# Side-chain swaps in an antibody Fv against Stage V sporulation protein S

Target, Stage V sporulation protein S of *Bacillus subtilis*: MEILKVSAKSSPNSVAGALAGVLRERGAAEIQAIGAGALNQAVKAVAIARGFVAPSGVDLICIPAFTDIQIDGEERTAIKLIVEPR

Starting Fv, with heavy (HC) and light (LC) chains each numbered sequentially: VH: EVTLKESGPALVKPTQTLTLTCTFSGFSLSTPGVGVGWIRQPPGKALEWLANIFADDDKDYNPSLKNRLTISKDTSKNQVVLTMTNMDPVDTATYYCARFTPSGYDVWGQGTMVTVSS VL: DIQMTQSPSSLSASVGDRVTITCLASEDVYNVLAWYQQKPGKAPKLLIYAASSLESGVPSRFSGSGSGTDYTLTISSLQPEDFATYYCQQSFFASITFGGGTKVEIK

This is the structural model for those sequences.
Amino acid sequence: MEILKVSAKSSPNSVAGALAGVLRERGAAEIQAIGAGALNQAVKAVAIARGFVAPSGVDLICIPAFTDIQIDGEERTAIKLIVEPR
Amino acid sequence: EVTLKESGPALVKPTQTLTLTCTFSGFSLSTPGVGVGWIRQPPGKALEWLANIFADDDKDYNPSLKNRLTISKDTSKNQVVLTMTNMDPVDTATYYCARFTPSGYDVWGQGTMVTVSS
Amino acid sequence: DIQMTQSPSSLSASVGDRVTITCLASEDVYNVLAWYQQKPGKAPKLLIYAASSLESGVPSRFSGSGSGTDYTLTISSLQPEDFATYYCQQSFFASITFGGGTKVEIK
């Protein structure tokens, strides 16, 4: 599963494009976000991707969960969004 | 048919503020996932991104120019406006506006040349 | 800030040659990479988006490949109308960055 690391500085439009590409190649994708700003961009990206892929007959779902990641040797809790076709 | 066109002054003096207008047709800047961006190109040099604005009024600026740039939109007029303060001769360039989508900048205006000199 | 390093800065090639242009990102851009063609005096034109997807109306001799930080534009059989400057661009991050450009000259 391909992992997209999203920050508050990420472009939801462009992440939506990346998400669509990963779904075409791998069938599912994971987005990781730390903090409210990054999560906002991640959720927007999923919403945009749903509109972008809908003409192809693809209906995306998004499953949020917690995950732990390593940043500079320290463990941090992030939100992951598992995105896949229904 | 999607079109964009840049308008504004061809000549600006150092320290003045540049205001450029992008007038577009064939799409709405109220559609989620659609944006308009500004890109410039000094003569003989590479493309440099300036700013994007999106349907939800989210805005992004080139960090090295952030203090000098303001982008806004008037959805009812199909216009996006870029303001750049404290112009300098190094800002002499062709300025483009372009539609931004999940596919990138898929439609560009023809560009407008702005010269900054005394 | 994401740096995009494009190489070569220029090249000369003959009609029919295979041309390869590379773009290196300073960090992963997750295939959110576009390629543009710009002819003298004209606005750029989108060729490739999402690293490998061909924009509508673009000839099939153009292809894009790569992942992570390393991306490539290939012209399989160079034509006279392909004389232009080519730019890569990442937009995964909101701070969008273009490469420095590759000028393709036809002998």
């Amino acid at each position: 599963m391909e992992i997209l690391k999203v920050s508050a500085k990420s472009s939801p439009n462009s992440v939506a494009g990346a998400l669509a590409g990963v779904l075409r190649e791998r069938g599912a994708a994971e987005i990781q976000a730390i903090g409210a700003g990054a999560l906002n961009q991640a959720v927007k990206a999923v919403a945009i991707a749903r509109g972008f892929v809908a003409p192809s007959g693809v209906d995306l779902i998004c499953i949020p969960a917690f995950t732990d990641i390593q940043i500079d040797g320290e463990e941090r809790t992030a939100i992951k969004l598992i995105v896949e076709p229904r | 048919e999607v079109t964009l066109k840049e308008s504004g002054p061809a000549l600006v003096k150092p320290t003045q503020t540049l205001t450029l207008t992008c007038t577009f047709s064939g799409f709405s800047l109220s559609t989620p996932g659609v944006g308009v961006g500004w890109i410039r190109q000094p003569p003989g040099k590479a493309l440099e991104w300036l700013a994007n604005i999106f349907a939800d009024d989210d805005k992004d600026y080139n960090p090295s120019l952030k203090n000098r740039l303001t982008i806004s939109k008037d959805t009812s007029k199909n216009q996006v406006v870029l303001t750049m303060t404290n112009m300098d001769p190094v800002d002499t360039a062709t300025y483009y506006c372009a539609r931004f989508t999940p596919s990138g900048y898929d439609v560009w205006g023809q560009g407008t040349m702005v010269t900054v000199s005394s | 800030d994401i740096q995009m390093t494009q190489s070569p800065s220029s090249l000369s090639a003959s009609v029919g040659d295979r041309v390869t242009i590379t773009c290196l990102a300073s960090e992963d851009v997750y295939n959110v990479l576009a390629w543009y063609q710009q002819k003298p005096g004209k606005a750029p034109k989108l060729l490739i988006y999402a690293a490998s997807s061909l924009e509508s109306g673009v000839p099939s001799r153009f292809s894009g490949s790569g992942s992570g930080t390393d991306y490539t534009l290939t012209i399989s059989s160079l034509q006279p109308e392909d004389f232009a400057t080519y730019y890569c661009q990442q937009s995964f991050f909101a701070s969008i960055t273009f490469g420095g450009g590759t000028k393709v000259e036809i002998k």

All structures and outcomes came from computational prediction, and none was measured.

## 1. Swaps in CDR-L1 and CDR-L3

LC V32→I / LC A94→T was predicted to bind worse than the starting Fv. LC V32 had rested against target S14 and A18, whereas isoleucine kept only A18, and LC Y30 left target L4. Threonine preserved the backbone hydrogen bond to target K9 and added packing on S11. Neither swap could be blamed individually, and both were discarded.

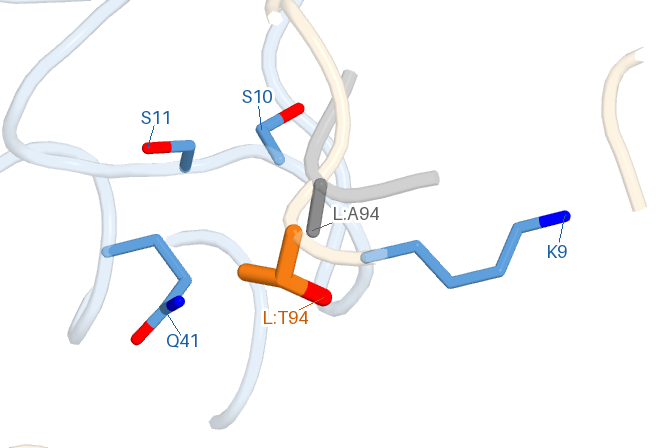
LC A94→T beside target K9, S10, S11 and Q41, with the old side chain gray, the new one orange and target residues blue. Throughout, dashed lines are the polar contacts of just the one model drawn; the text goes by what most predictions agree on, which may be fewer bonds.

## 2. Glutamine in CDR-L1

LC Y30→Q raised predicted affinity slightly, and this mutant became the parent sequence. Tyrosine had packed against L4 in a target strand; glutamine lay against neighbouring K5 and hydrogen-bonded to its backbone. A flexible amide suits exposed backbone groups, which may have outweighed losses elsewhere, including the salt bridge from HC D56 to target K44.

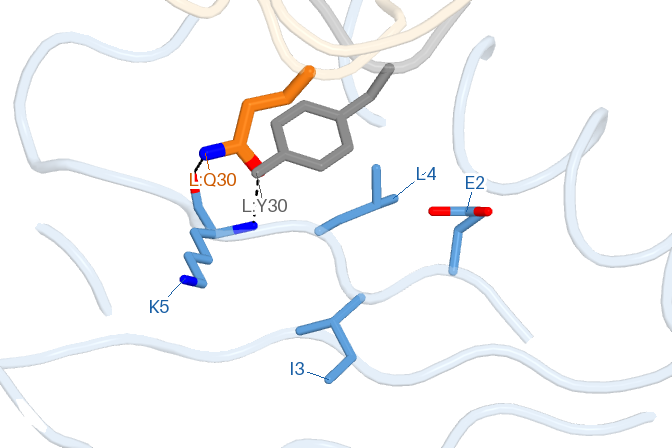
LC Y30→Q beside target E2, I3, L4 and K5.

## 3. Swaps in CDR-H1 and CDR-L3

HC P32→I / LC A94→T was predicted to bind far better, and both swaps were kept. Proline had made no lasting target contact, while isoleucine grazed the hydrophobic target I48. Threonine again added packing on target S11, and HC G33 regained a backbone hydrogen bond to target N13. Credit could not be divided, but the threonine shared with mutant 1 was evidently compatible with improvement.

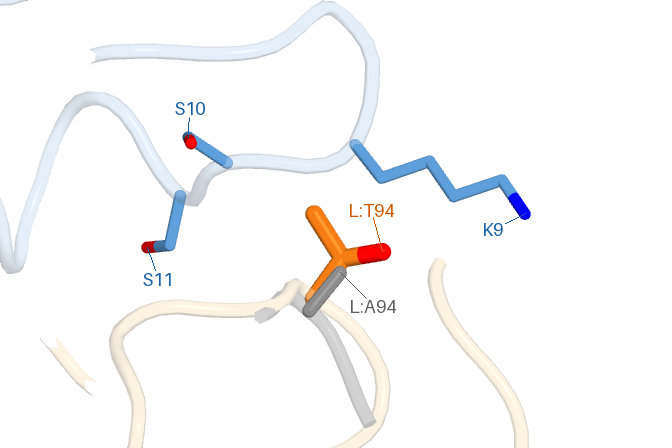
LC A94→T beside target K9, S10 and S11.

## 4. Methionine in CDR-L1

LC V32→M was probably harmful, by the model, and was not retained. Valine had touched only S14 on the target helix, whereas the longer methionine also reached V15 and A18. However, HC G33 and HC F100 lost their contacts with target N13, suggesting that the added bulk disturbed the heavy chain's fit.

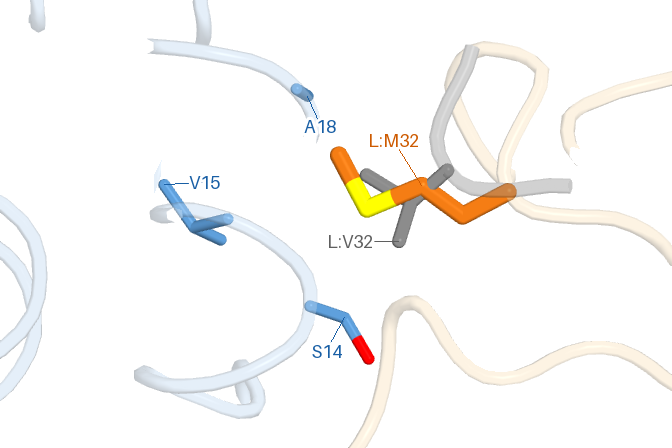
LC V32→M beside target S14, V15 and A18.

## 5. Swaps in CDR-H1 and CDR-L3

Predicted affinity was lower for HC V34→M / LC S91→H, so the parent sequence stood. Methionine, like valine, only brushed target N13. LC S91 had hydrogen-bonded to target S14 through both backbone and side chain, but histidine kept just the backbone bond. Losing the hydroxyl may have mattered, as may the separation of HC F100 from target N13.

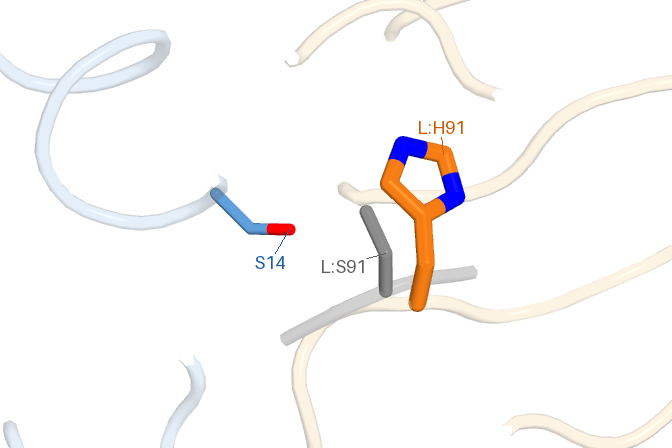
LC S91→H beside target S14.

## 6. Paired swaps in CDR-L3

LC S91→H / LC T94→A made binding less likely, by the model, and was dropped. Histidine again lacked serine's side-chain bond to target S14, while alanine retained threonine's contacts with target K9 and S11. This pointed towards the histidine, although neither swap was tested alone.

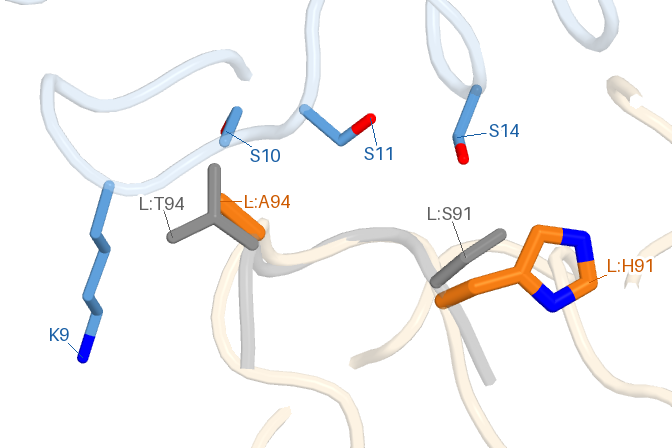
LC T94→A / LC S91→H beside target K9, S10, S11 and S14.

## 7. Tyrosine in CDR-H3

HC P102→Y was predicted to bind far worse and was rejected. Proline had fitted against target A16 and F52; tyrosine kept F52 but exchanged A16 for G17. HC G33 and HC F100 both disengaged from target N13. The compact, rigid proline plausibly held the loop in a shape that a large aromatic residue could not support.

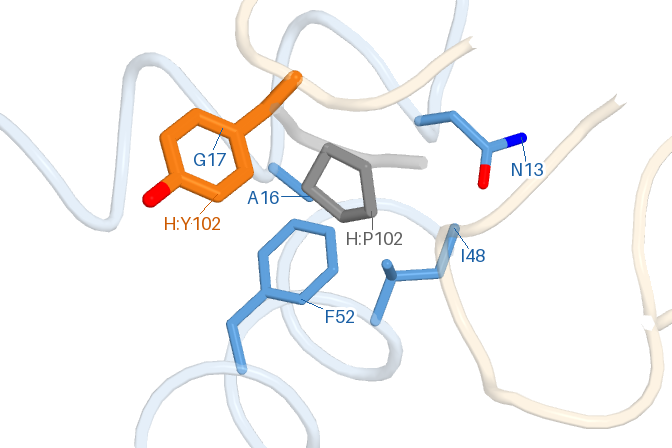
HC P102→Y beside target N13, A16, G17, I48 and F52.

## 8. Swaps in CDR-H2, CDR-H3 and CDR-L1

HC F54→N / HC P102→Y / LC Q30→D had much lower predicted affinity and was set aside. The original residues had contacted target N13, A16 and F52, and K5, respectively. The mutant could not be placed reliably on the target, so no new contacts could explain the result.

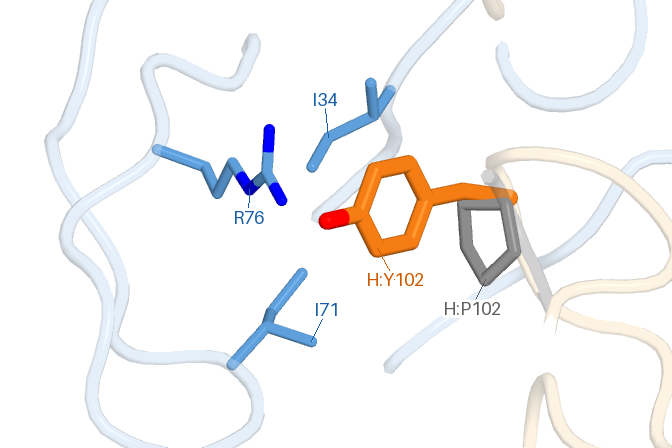
HC P102→Y near target I34, I71 and R76, with the old binder superimposed on the new pose.

## 9. Swaps in CDR-H3, CDR-L1 and CDR-L3

The model rated HC P102→Y / LC Q30→R / LC S91→H far less likely to bind, leaving the parent sequence unchanged. The swaps removed the proline and the side chains that had hydrogen-bonded to target K5 and S14. The new binding geometry was too uncertain to interpret, though mutant 7 made the tyrosine a likely contributor.

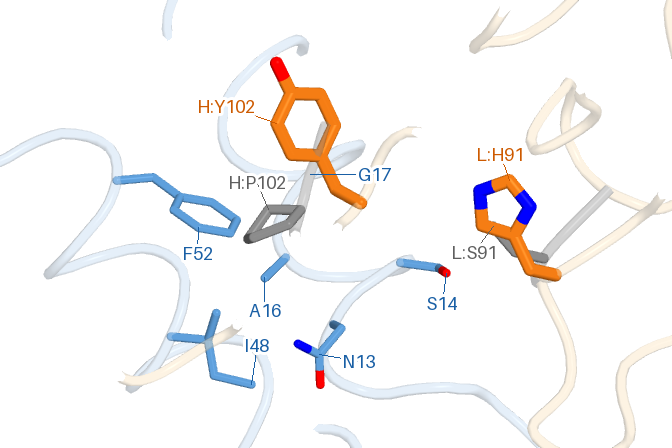
HC P102→Y / LC S91→H with target N13, S14, A16, G17, I48 and F52.

## 10. Isoleucine in CDR-H3

HC S103→I was predicted to be harmless but brought no clear gain, and was not adopted. Serine had scarcely reached target F52, whereas isoleucine packed against it. This hydrophobic contact may have been offset by losses, since LC Y49 left F52 and HC F100 left target N13.

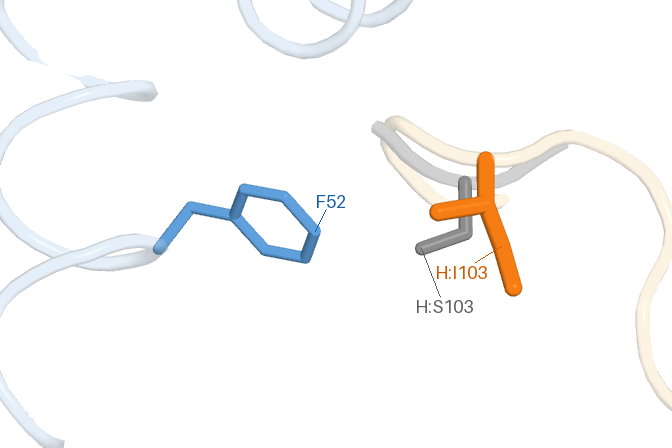
HC S103→I beside target F52.

## 11. Swaps in CDR-H3 and CDR-L3

HC P102→Y / HC Y105→S / LC S91→H was predicted to be harmful and was discarded. HC Y102 again met target G17 in place of A16, with the same losses at N13 as in mutant 7. HC position 105 had no persistent target contact before or after. Histidine kept both hydrogen bonds to target S14 here, so a missing bond there could not explain this decline.

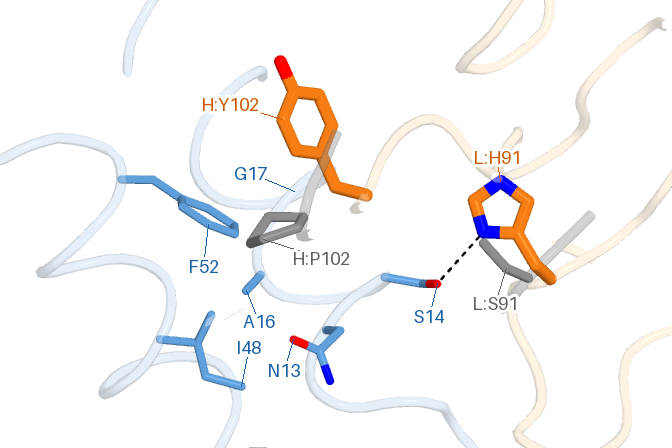
HC P102→Y / LC S91→H beside target N13, S14, A16, G17, I48 and F52.

## 12. Histidine in CDR-L1

LC Q30→H lowered predicted affinity sharply, so glutamine stayed. Histidine still lay against target K5 but made no bond to its backbone, and LC A50 lost contact with target A18. The ring presumably could not match the amide's geometry. That did not explain the size of the drop, because tyrosine had also lacked the bond at only slight cost.

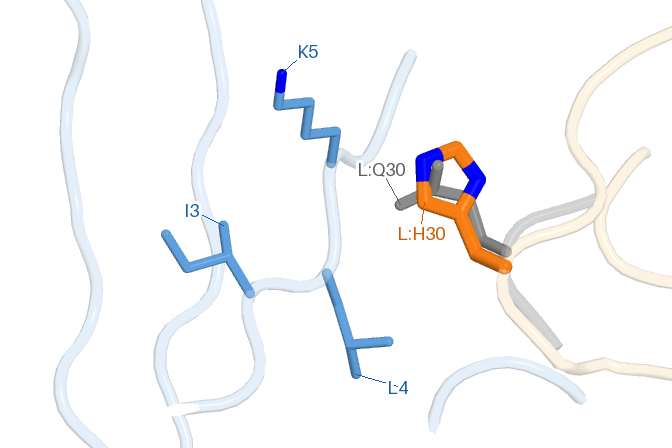
LC Q30→H beside target I3, L4 and K5.

## 13. Reversions in CDR-L1 and CDR-L3

LC Q30→Y / LC T94→A was predicted to bind far worse, and neither reversion was kept. Tyrosine settled on target I3 and L4 without the K5 hydrogen bond, while alanine kept target S11 but lost the backbone bond to K9. The Fv shifted and shed contacts with target N13, suggesting that the two replaced residues had together helped to position it.

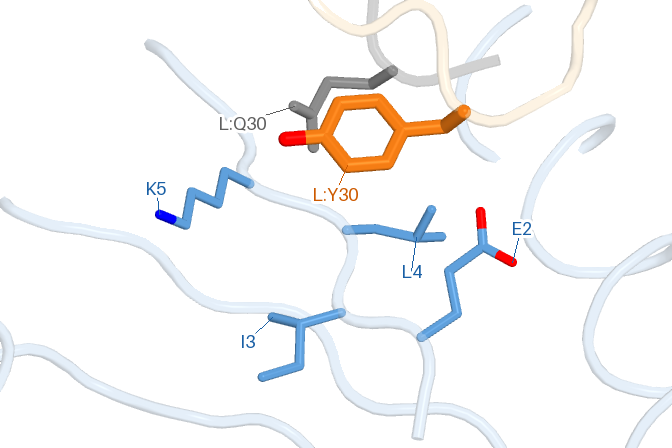
LC Q30→Y beside target E2, I3, L4 and K5.

## 14. Swaps in CDR-H3 and CDR-L3

HC S103→Y / LC S91→Y / LC T94→L was predicted to be helpful and became the parent sequence. HC Y103 packed against target F52, which serine had only grazed. LC Y91 kept the backbone bond to target S14 and replaced the side-chain bond with packing, so serine was not essential there. Leucine retained the bond to target K9 and spread across the loop from K9 to S11, while HC D58 gained a salt bridge to target K44. Broader packing plausibly drove the gain, but no swap was isolated.

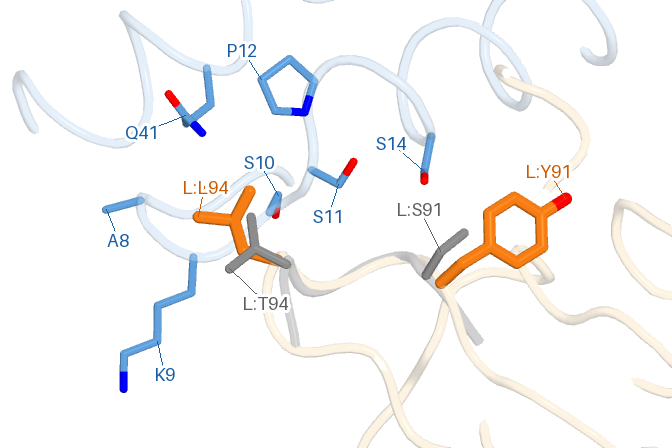
LC T94→L / LC S91→Y beside target A8 to P12, S14 and Q41.

## 15. Swaps in CDR-H3 and CDR-L3

Predicted affinity was far lower for HC P102→Y / LC Y91→H / LC L94→A, which was rejected. HC Y102 touched target G17 instead of N13 and F52, and HC Y103 also lost F52. Histidine and alanine kept their backbone bonds but gave up packing on target S14, K9 and S10. Thinner packing by both chains probably contributed.

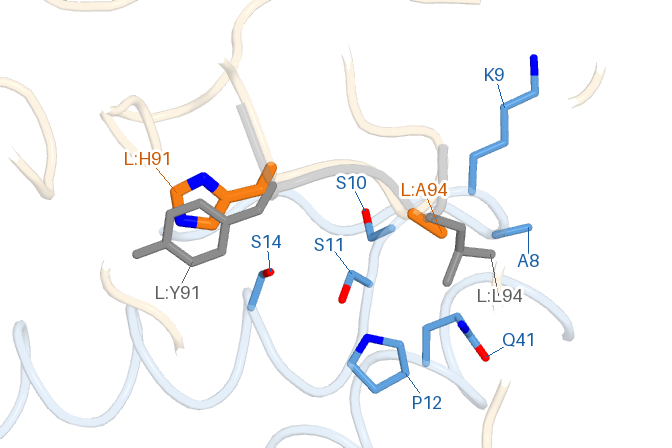
LC L94→A / LC Y91→H beside target A8 to P12, S14 and Q41.

## What the predictions favored

Mutant 14 was the best overall and was predicted to bind far better than the starting Fv. It carried HC P32→I / HC S103→Y / LC Y30→Q / LC S91→Y / LC A94→L.

Final sequence: VH: EVTLKESGPALVKPTQTLTLTCTFSGFSLSTIGVGVGWIRQPPGKALEWLANIFADDDKDYNPSLKNRLTISKDTSKNQVVLTMTNMDPVDTATYYCARFTPYGYDVWGQGTMVTVSS VL: DIQMTQSPSSLSASVGDRVTITCLASEDVQNVLAWYQQKPGKAPKLLIYAASSLESGVPSRFSGSGSGTDYTLTISSLQPEDFATYYCQQYFFLSITFGGGTKVEIK

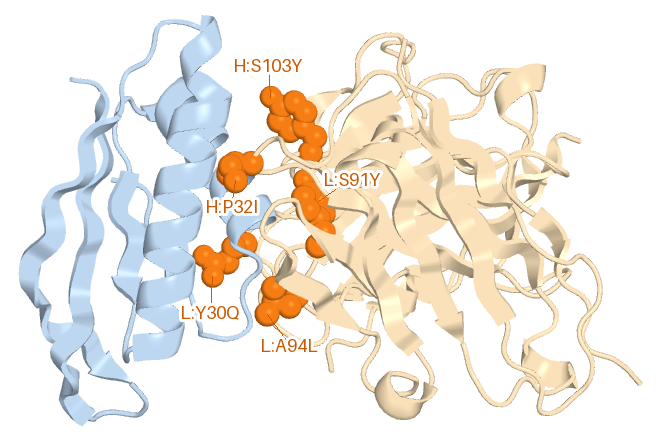
The final complex, with the target pale blue, the binder pale orange and side chains differing from the start as orange spheres.

On the light chain, the predictions favored a flexible amide at position 30 to meet the backbone of target K5. Backbone hydrogen bonds from LC 91, 92 and 94 held target S14, S11 and K9, supported by aromatic side chains at the first two positions and leucine at the third.

On the heavy chain, they favored G33, F54, F100 and T101 around target N13, a compact P102 and aromatic Y103 against target F52, a hydrophobic I32 against target I48, and an acidic D58 opposite target K44. The swaps at HC 32, HC 103, LC 91 and LC 94 were supported only in combination.

The clearest choices to avoid were tyrosine at HC 102 and histidine at LC 30, with weaker evidence against histidine at LC 91 and larger residues at LC 32. Added bulk was favored only when the contacts around target N13 survived.